The target is a TetR family transcriptional regulator from Mycobacteriales: MSTARRTRKSAEQRRDELLRCAVRVSVTDGLAAITLRRVATDLGVTPGLVSHYFSTAEQLVAGTFTSAAESDLERLLDRAESARPGAATVALIDAVLDDEARQGSALWLDAWSLGRWNAPLRAELTRLDAEWKRRVAELVAADAQAGTVRITDDAVSTATRLMTMLDGLSVQVVTRAASQADVRSIAHSYAQLELGL

The starting binder is a nanobody, numbered sequentially along its chain: QVQLVESGGGLVQVGGSLRLSCVVSGSVFSGNLMGWYRQAPGKRREMVADINLFEFTSYAGSVKGRFTISRDNAKKTSYLQMNNVKPEDTGVYYCRLKSKSGYWGQGTQVTVSS

This is the structural model for those sequences.
């Protein structure tokens, strides 16, 4: 960097401002609405400032998704890991379907749609799905070891089926095809069958 | 090394208000989940509230509507505004920072007097 280079703290603050703005755009208008120009306009800065941190709209969209999704996944896992020993998997299911998780569900819905065309976003979706599956499988395995759930094959396969069920139910809540109460009932019925409850 | 320092605890009357602060120091990157947990004597530590980088919040049912979590990313600080406090809010309040690693503060005592 030149002698006029920004300090690490200042660059971090600006990057955070850009991401917060992009998340607000996503919440208001969907993930697809994020552009370098929109973020620049909303913050009152030049598009060049935005492009310094994110070269393309596709990269800004992918970065926005990744940052928000990682934070939401950690929140969900923290809820599950804080549950009673042996109750982590059920606690995760409840946390995913909680009203407070709705923003995250909407974010993932947008990302699945855009990931068909946005290669940087698709790469992040693939990476986060693998990480999420691994972490959920760890919860399932721990509960099975504790004797509070009974699985028919392996923890990874079980986790994959649970994640798929929750994804589908979350879409129904976000699109208002089903109420929160209805999807919780479905999820608990499914979990009873899947986990031998 | 990451350090979390809570402040703002103390004695508060039932129905009163108190504001807790947690300052994070060290080489911790933004984008983390910041939160507050509490523990009454002889009880498990329980989640109270958390907030992500984007200021999306989550609350325990027992405090929803009474407590508000916020953060100032420039100061690496989270705040817990406790309003309309009840005797069951008494306990040690711990700041938590979670990213790939989890960190805890040493705790600050809140005592609600009837």
């Amino acid at each position: 960097m030149s002698t006029a280079r920004r300090t690490r703290k200042s660059a971090e603050q600006r990057r955070d401002e850009l991401l917060r703005c992009a998340v607000r755009v996503s919440v208001t208008d969907g993930l697809a609405a994020i552009t370098l120009r929109r973020v620049a306009t909303d913050l009152g800065v030049t598009p060049g400032l935005v492009s310094h941190y994110f070269s393309t709209a596709e990269q800004l969209v992918a970065g926005t998704f990744t940052s928000a999704a990682e934070s939401d996944l950690e929140r969900l896992l923290d809820r599950a890991e804080s549950a009673r020993p042996g109750a982590a998997t059920v606690a995760l299911i409840d946390a995913v379907l909680d009203d407070e998780a709705r923003q995250g569900s909407a974010l993932w819905l947008d990302a699945w749609s855009l990931g068909r065309w946005n290669a940087p976003l698709r790469a992040e979706l693939t990476r986060l799905d693998a990480e999420w599956k691994r972490r959920v499988a760890e919860l399932v395995a721990a509960d099975a070891q504790a004797g509070t759930v009974r699985i028919t094959d392996d923890a990874v396969s079980t986790a994959t089926r649970l994640m798929t069920m929750l994804d589908g139910l979350s879409v129904q809540v976000v699109t208002r095809a089903a109420s929160q109460a209805d999807v919780r009932s479905i999820a608990h019925s499914y979990a009873q069958l899947e986990l031998g409850l | 090394q990451v350090q979390l320092v809570e402040s703002g605890g103390g004695l508060v009357q039932v129905g009163g208000s108190l504001r807790l602060s947690c300052v994070v120091s060290g080489s911790v990157f933004s984008g983390n989940l910041m939160g507050w947990y509490r523990q009454a004597p002889g009880k498990r530590r329980e989640m109270v509230a958390d907030i992500n980088l984007f200021e999306f919040t989550s609350y325990a049912g027992s405090v929803k509507g009474r407590f508000t979590i916020s953060r100032d990313n420039a100061k690496k600080t989270s705040y817990l505004q406790m309003n309309n406090v009840k005797p069951e809010d008494t306990g040690v309040y711990y700041c938590r920072l979670k990213s790939k690693s989890g960190y805890w503060g040493q705790g600050t005592q809140v005592t609600v007097s009837s």

All structures, and the effects of all substitutions, are inferred from computational prediction rather than measured.

In the first round, with the starting nanobody as the reference, D50E/N52Y/S58K/Y59K severely impairs predicted binding. Originally, binder D50 forms salt bridges with target R75 and R79, S58 hydrogen-bonds to target R79 and E100, and the Y59 backbone bonds to that same glutamate. The variant cannot be placed reliably. Lysine near the arginines may be unfavorable, but no substitution can be blamed individually.

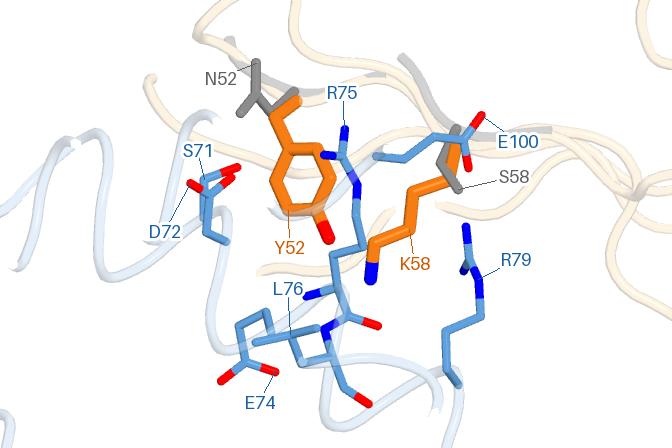
S58K and N52Y overlaid on the reference pose near target R75, R79 and E100, with old side chains gray, new ones orange and target residues blue. The close-ups each come from a single predicted structure, whose polar contacts are dashed; the description keeps to bonds found in a majority of the models.

The predicted effect of F56P/Y59R on binding is a large reduction. Binder F56, in CDR2, rests on target V23 and V27 and hydrogen-bonds through its backbone to target R75. Proline removes the aromatic ring and constrains the backbone, which could explain why no dependable pose emerges, although Y59R may contribute.

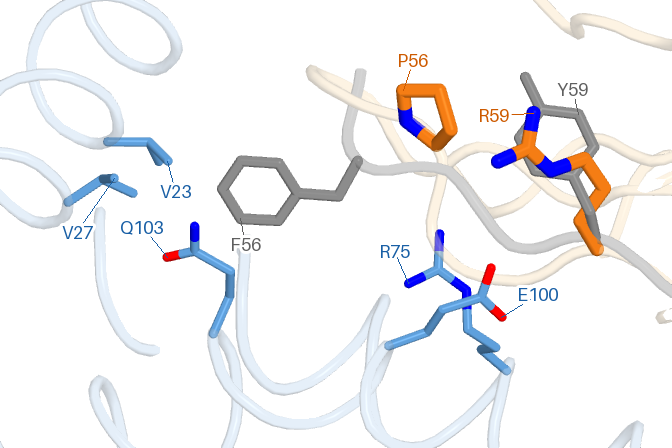
F56P and Y59R overlaid on the reference pose near target V23, V27, R75 and E100.

For R96H, the computed verdict is detrimental. Binder R96, in CDR3, forms a salt bridge with target D78, whereas the variant's placement is uncertain. Histidine, shorter and mostly uncharged, probably cannot sustain that pairing.

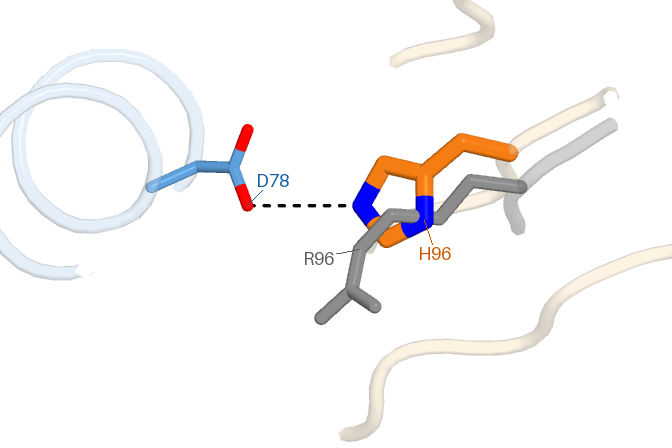
R96H beside target D78.

With N32L, the binder is expected to hold the target much as before. The CDR1 asparagine has no consistent partner, while leucine lies against target E70 and S71 and makes a backbone hydrogen bond to the serine. Added contact need not mean added benefit, and the reference stays unchanged.

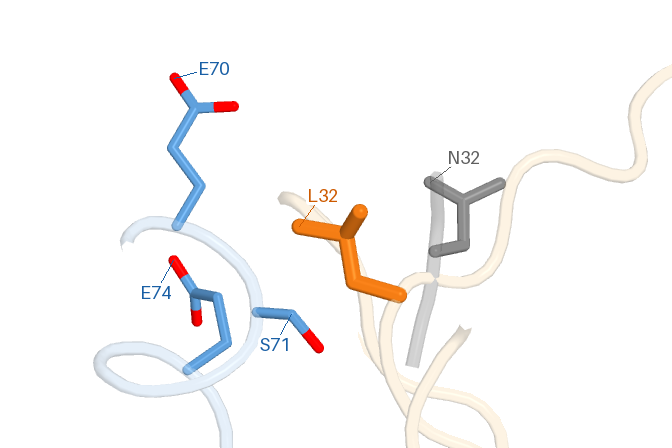
N32L beside target E70, S71 and E74.

If F29I/N52Y/S58I/Y59E is introduced, binding is predicted to weaken sharply. Binder F29 and N52 have little contact to lose, but isoleucine cannot reproduce the hydrogen bonds from the S58 hydroxyl to target R79 and E100. With no trustworthy pose, and N52Y shared with the first round, the cause remains open.

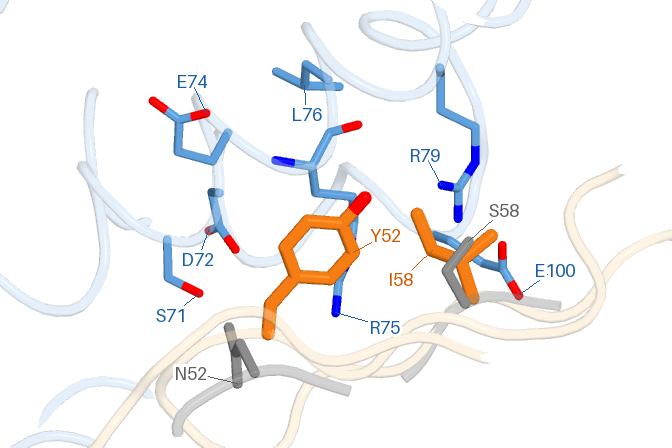
S58I and N52Y overlaid on the reference pose near target S71, R75, R79 and E100.

The N52R variant shows greatly reduced binding in the prediction. Binder N52 only grazes target S71 and R75, yet arginine here leaves the complex without a credible pose. A long, positive side chain probably meets both crowding and repulsion beside target R75.

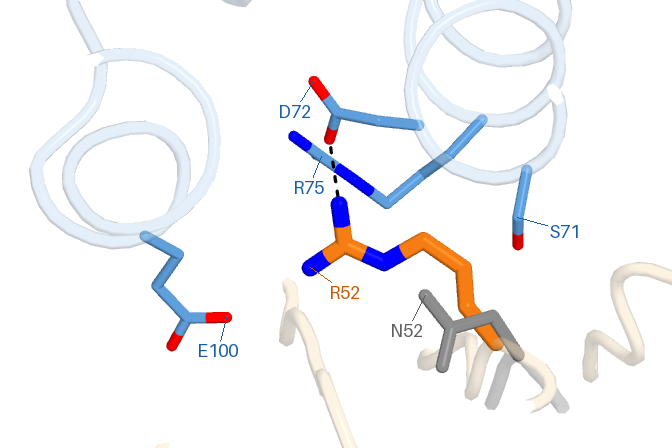
N52R beside target S71, D72 and R75.

Swapped into the reference, L53Q boosts predicted binding and is carried forward. Leucine brushes target R20 and S71, and glutamine adds only a light touch on target S67, while binder Y59 loses its backbone bond to target E100. A polar residue may suit these polar surroundings, but the contacts do not clearly explain the gain.

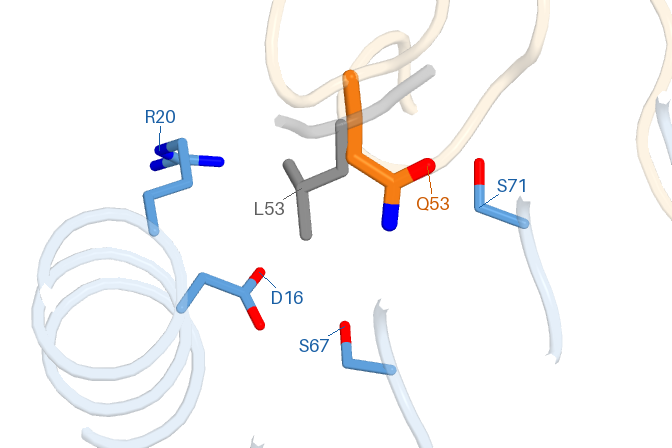
L53Q beside target R20, S67 and S71.

Judged against this new reference, the modelled effect of N52D/Q53R/T57P/K100R is neutral. Binder D52 keeps the asparagine's current hydrogen bond to target S71 and adds a salt bridge to target R75, while binder R53 pairs with target D16. Binder position 57 remains marginal and position 100 unengaged. The new ion pairs bring no net advantage, and the set is left behind.

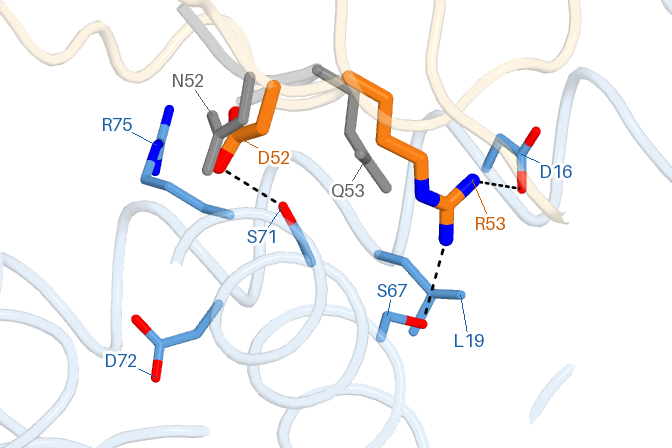
N52D and Q53R beside target D16, S71 and R75.

The prediction rates S99V as detrimental. Binder S99 skims target E74, whereas valine finds no lasting contact. Elsewhere, binder Y37 loses its packing against target S82, although binder K98 gains a salt bridge to target D78 and Y59 recovers its backbone bond. These mixed changes offer no clear explanation.

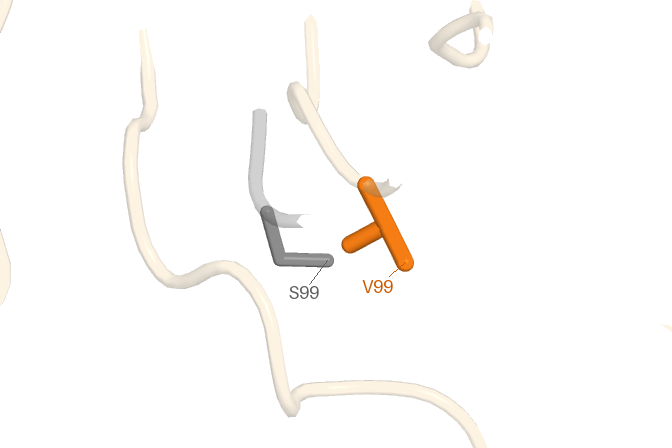
S99V, with no target residue close enough to be drawn.

With S30R, the modelled binder may well bind less avidly. A glancing contact with target D16 gives way to one with target E12, without a salt bridge, and binder F54 no longer rests against target A68. That indirect loss might account for the decline.

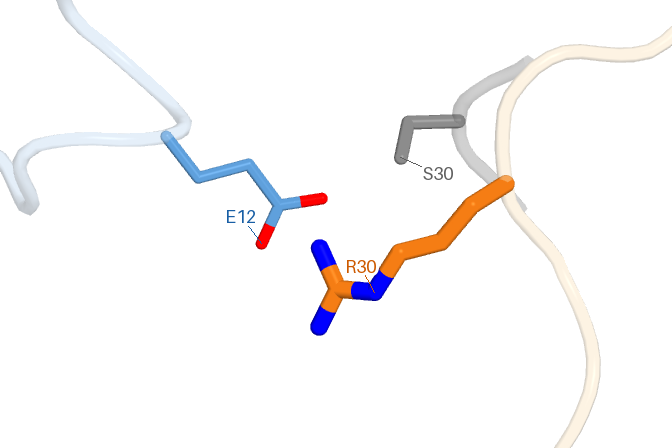
S30R near target E12, with the old binder overlaid on the new pose.

If S30G/L33E/F54N/S58T is introduced, binding is expected to fall steeply. In the reference, binder L33 lies against target R75 and D78, and F54 nestles among target R20, V23, S67 and A68. No reliable arrangement is found for the variant. Making both hydrophobic residues polar is a plausible cause, though S58T also alters a hydrogen-bond partner of target R79.

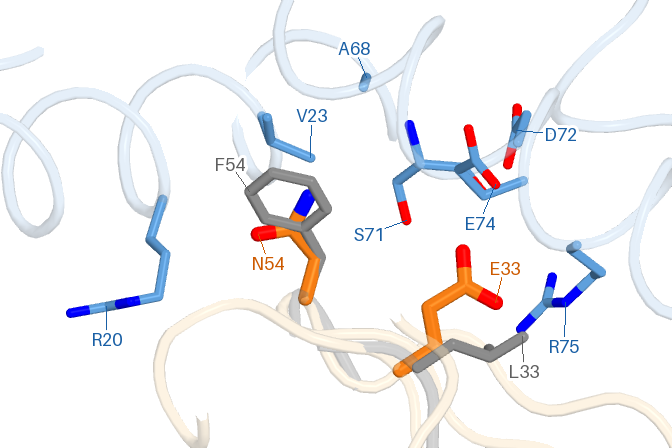
F54N and L33E overlaid on the reference pose near target R20, V23, A68 and R75.

The K98R variant shows improved predicted binding and becomes the reference. Lysine forms a salt bridge with target E74 and leans on target D78. Arginine pairs with target E74, D78 and E81 and also packs against target L77. Its broad guanidinium group seems better able to span this acidic stretch of helix, even with target R135 still nearby.

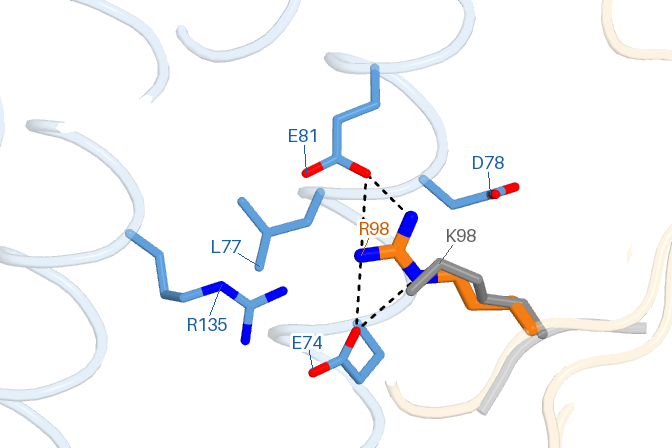
K98R beside target E74, L77, D78, E81 and R135.

Placed in this reference, S30K leaves predicted binding essentially unaltered and is not retained. Serine has no steady partner here, while lysine reaches target D16 to form a salt bridge. Such a peripheral pair may barely repay the cost of shedding water and ordering a flexible side chain.

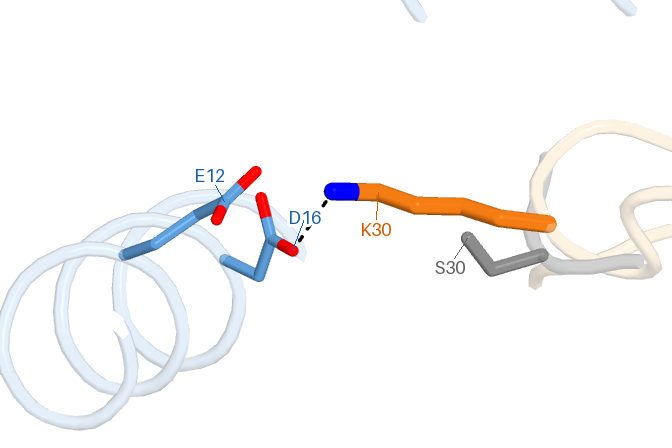
S30K beside target E12 and D16.

The computed effect of D50E/Q53R on binding is neutral. Binder D50 bridges target R75 and R79, but glutamate holds only R75, while binder R53 gains a salt bridge to target D16. The pose shifts, bringing binder M47 against target E100 and breaking the hydrogen bond from binder Y37 to target D78. Gains and losses appear to cancel, and the reference stands.

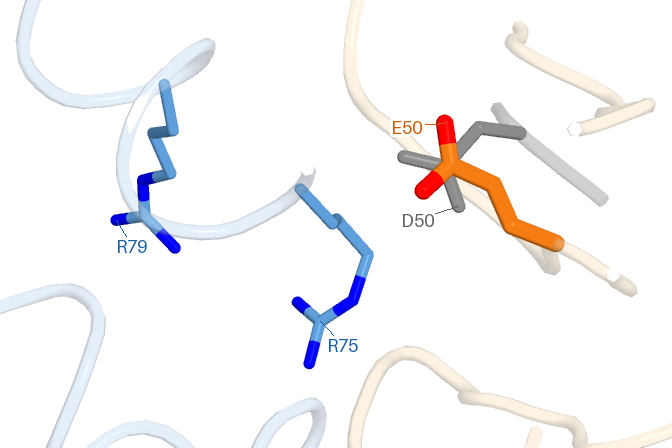
D50E beside target R75 and R79.

For N32L/K100G, the predicted verdict is beneficial, and both substitutions are kept. Binder L32 settles against target E74, where asparagine had no stable contact, and glycine removes a positive charge close to target R135. Binder R98 gains a hydrogen bond to the target E74 backbone, although binder K64 loses its salt bridge to target E100. Since N32L alone was neutral, relief of repulsion is an attractive explanation, but that comparison used an earlier reference.

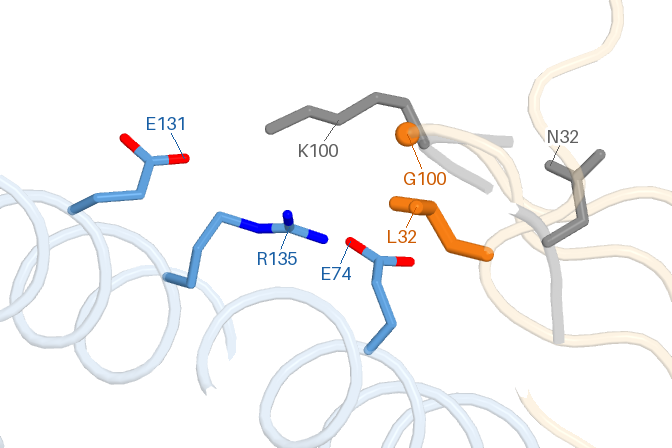
K100G and N32L beside target E74, E131 and R135.

With F54E, the binder is predicted to bind far less avidly. The phenylalanine ring fits against target R20, V23, S67, A68 and S71, whereas the glutamate variant has no convincing pose. Despite the nearby arginine, this site appears to need nonpolar bulk more than a complementary charge.

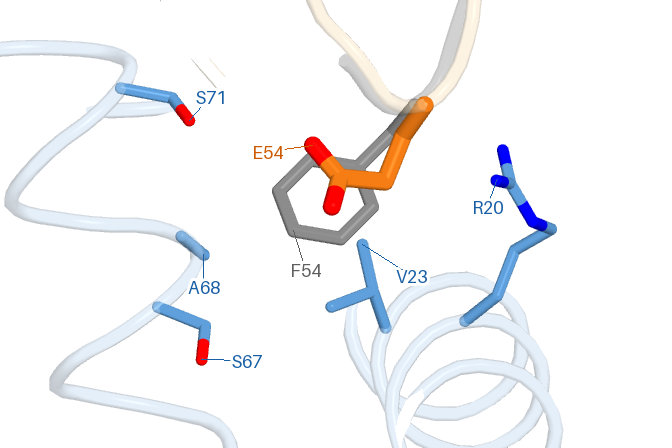
F54E overlaid on the reference pose near target R20, V23, S67, A68 and S71.

If R98S is introduced, modelled binding weakens drastically. Binder R98 supplies salt bridges to target E74 and E81, a hydrogen bond to the target backbone, and packing along the helix. Serine has neither the reach nor the charge for this role, which probably explains why the variant cannot be positioned with confidence.

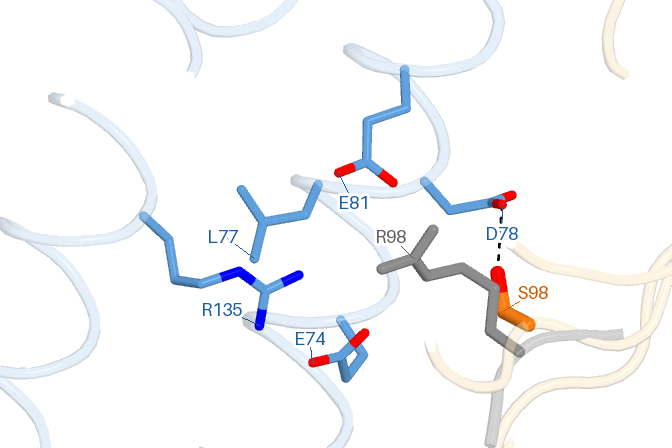
R98S beside target E74, L77, D78 and E81.

The S30K/G31L/E55G/S101G variant shows stronger predicted binding and becomes the reference. None of the replaced residues contacts the target consistently. Binder K30 now pairs with target E70, G101 lightly touches target E74, and L31 and G55 remain unengaged. Binder R98 also regains its salt bridge to target D78. S30K alone was neutral in an earlier reference, with a different partner, so the gain belongs to the set.

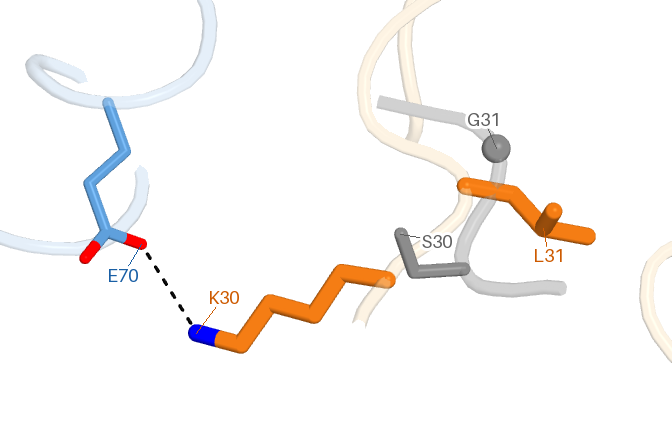
S30K and G31L with target E70.

The best design overall carries S30K/G31L/N32L/L53Q/E55G/K98R/K100G/S101G and is predicted to bind far better than the starting nanobody, with a confidently modelled interface.

Its sequence is: QVQLVESGGGLVQVGGSLRLSCVVSGSVFKLLLMGWYRQAPGKRREMVADINQFGFTSYAGSVKGRFTISRDNAKKTSYLQMNNVKPEDTGVYYCRLRSGGGYWGQGTQVTVSS

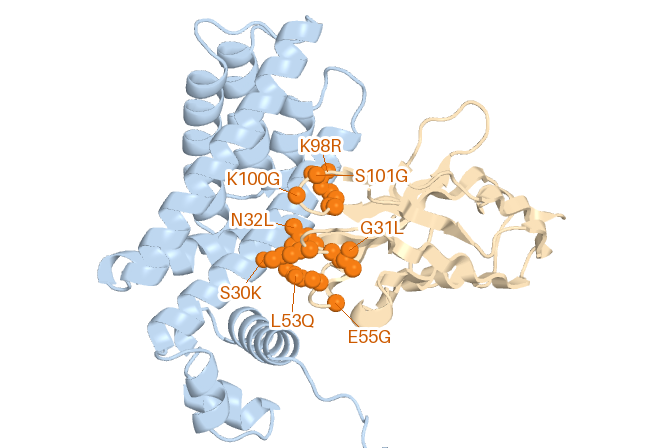
The whole final complex, with the target pale blue, the binder pale orange and the side chains that differ from the start as orange spheres.

For this target, the predictions favor a binder that combines aromatic packing with well-placed charges. In CDR2, F54 and F56 cover the helical surface around target V23, V27 and A68, while acidic D50 pairs with target R75 and R79, and the small hydroxyl side chain of S58 bonds to target R79 and E100. In CDR3, arginines at 96 and 98 meet the acidic row of target E74, D78 and E81, supported by binder L33 and Y37. Single substitutions give the firmest evidence for F54, R96 and R98.

Around this core, the predictions favor glutamine over leucine at binder position 53 and a compact polar residue at 52. Binder K30, L32, G100 and G101 are supported only as parts of combinations. The changes to avoid are making position 54 polar, shortening either CDR3 arginine, and introducing arginine at 30 or 52 or valine at 99. Extra salt bridges to target D16 bring no predicted net gain in any variant that forms them.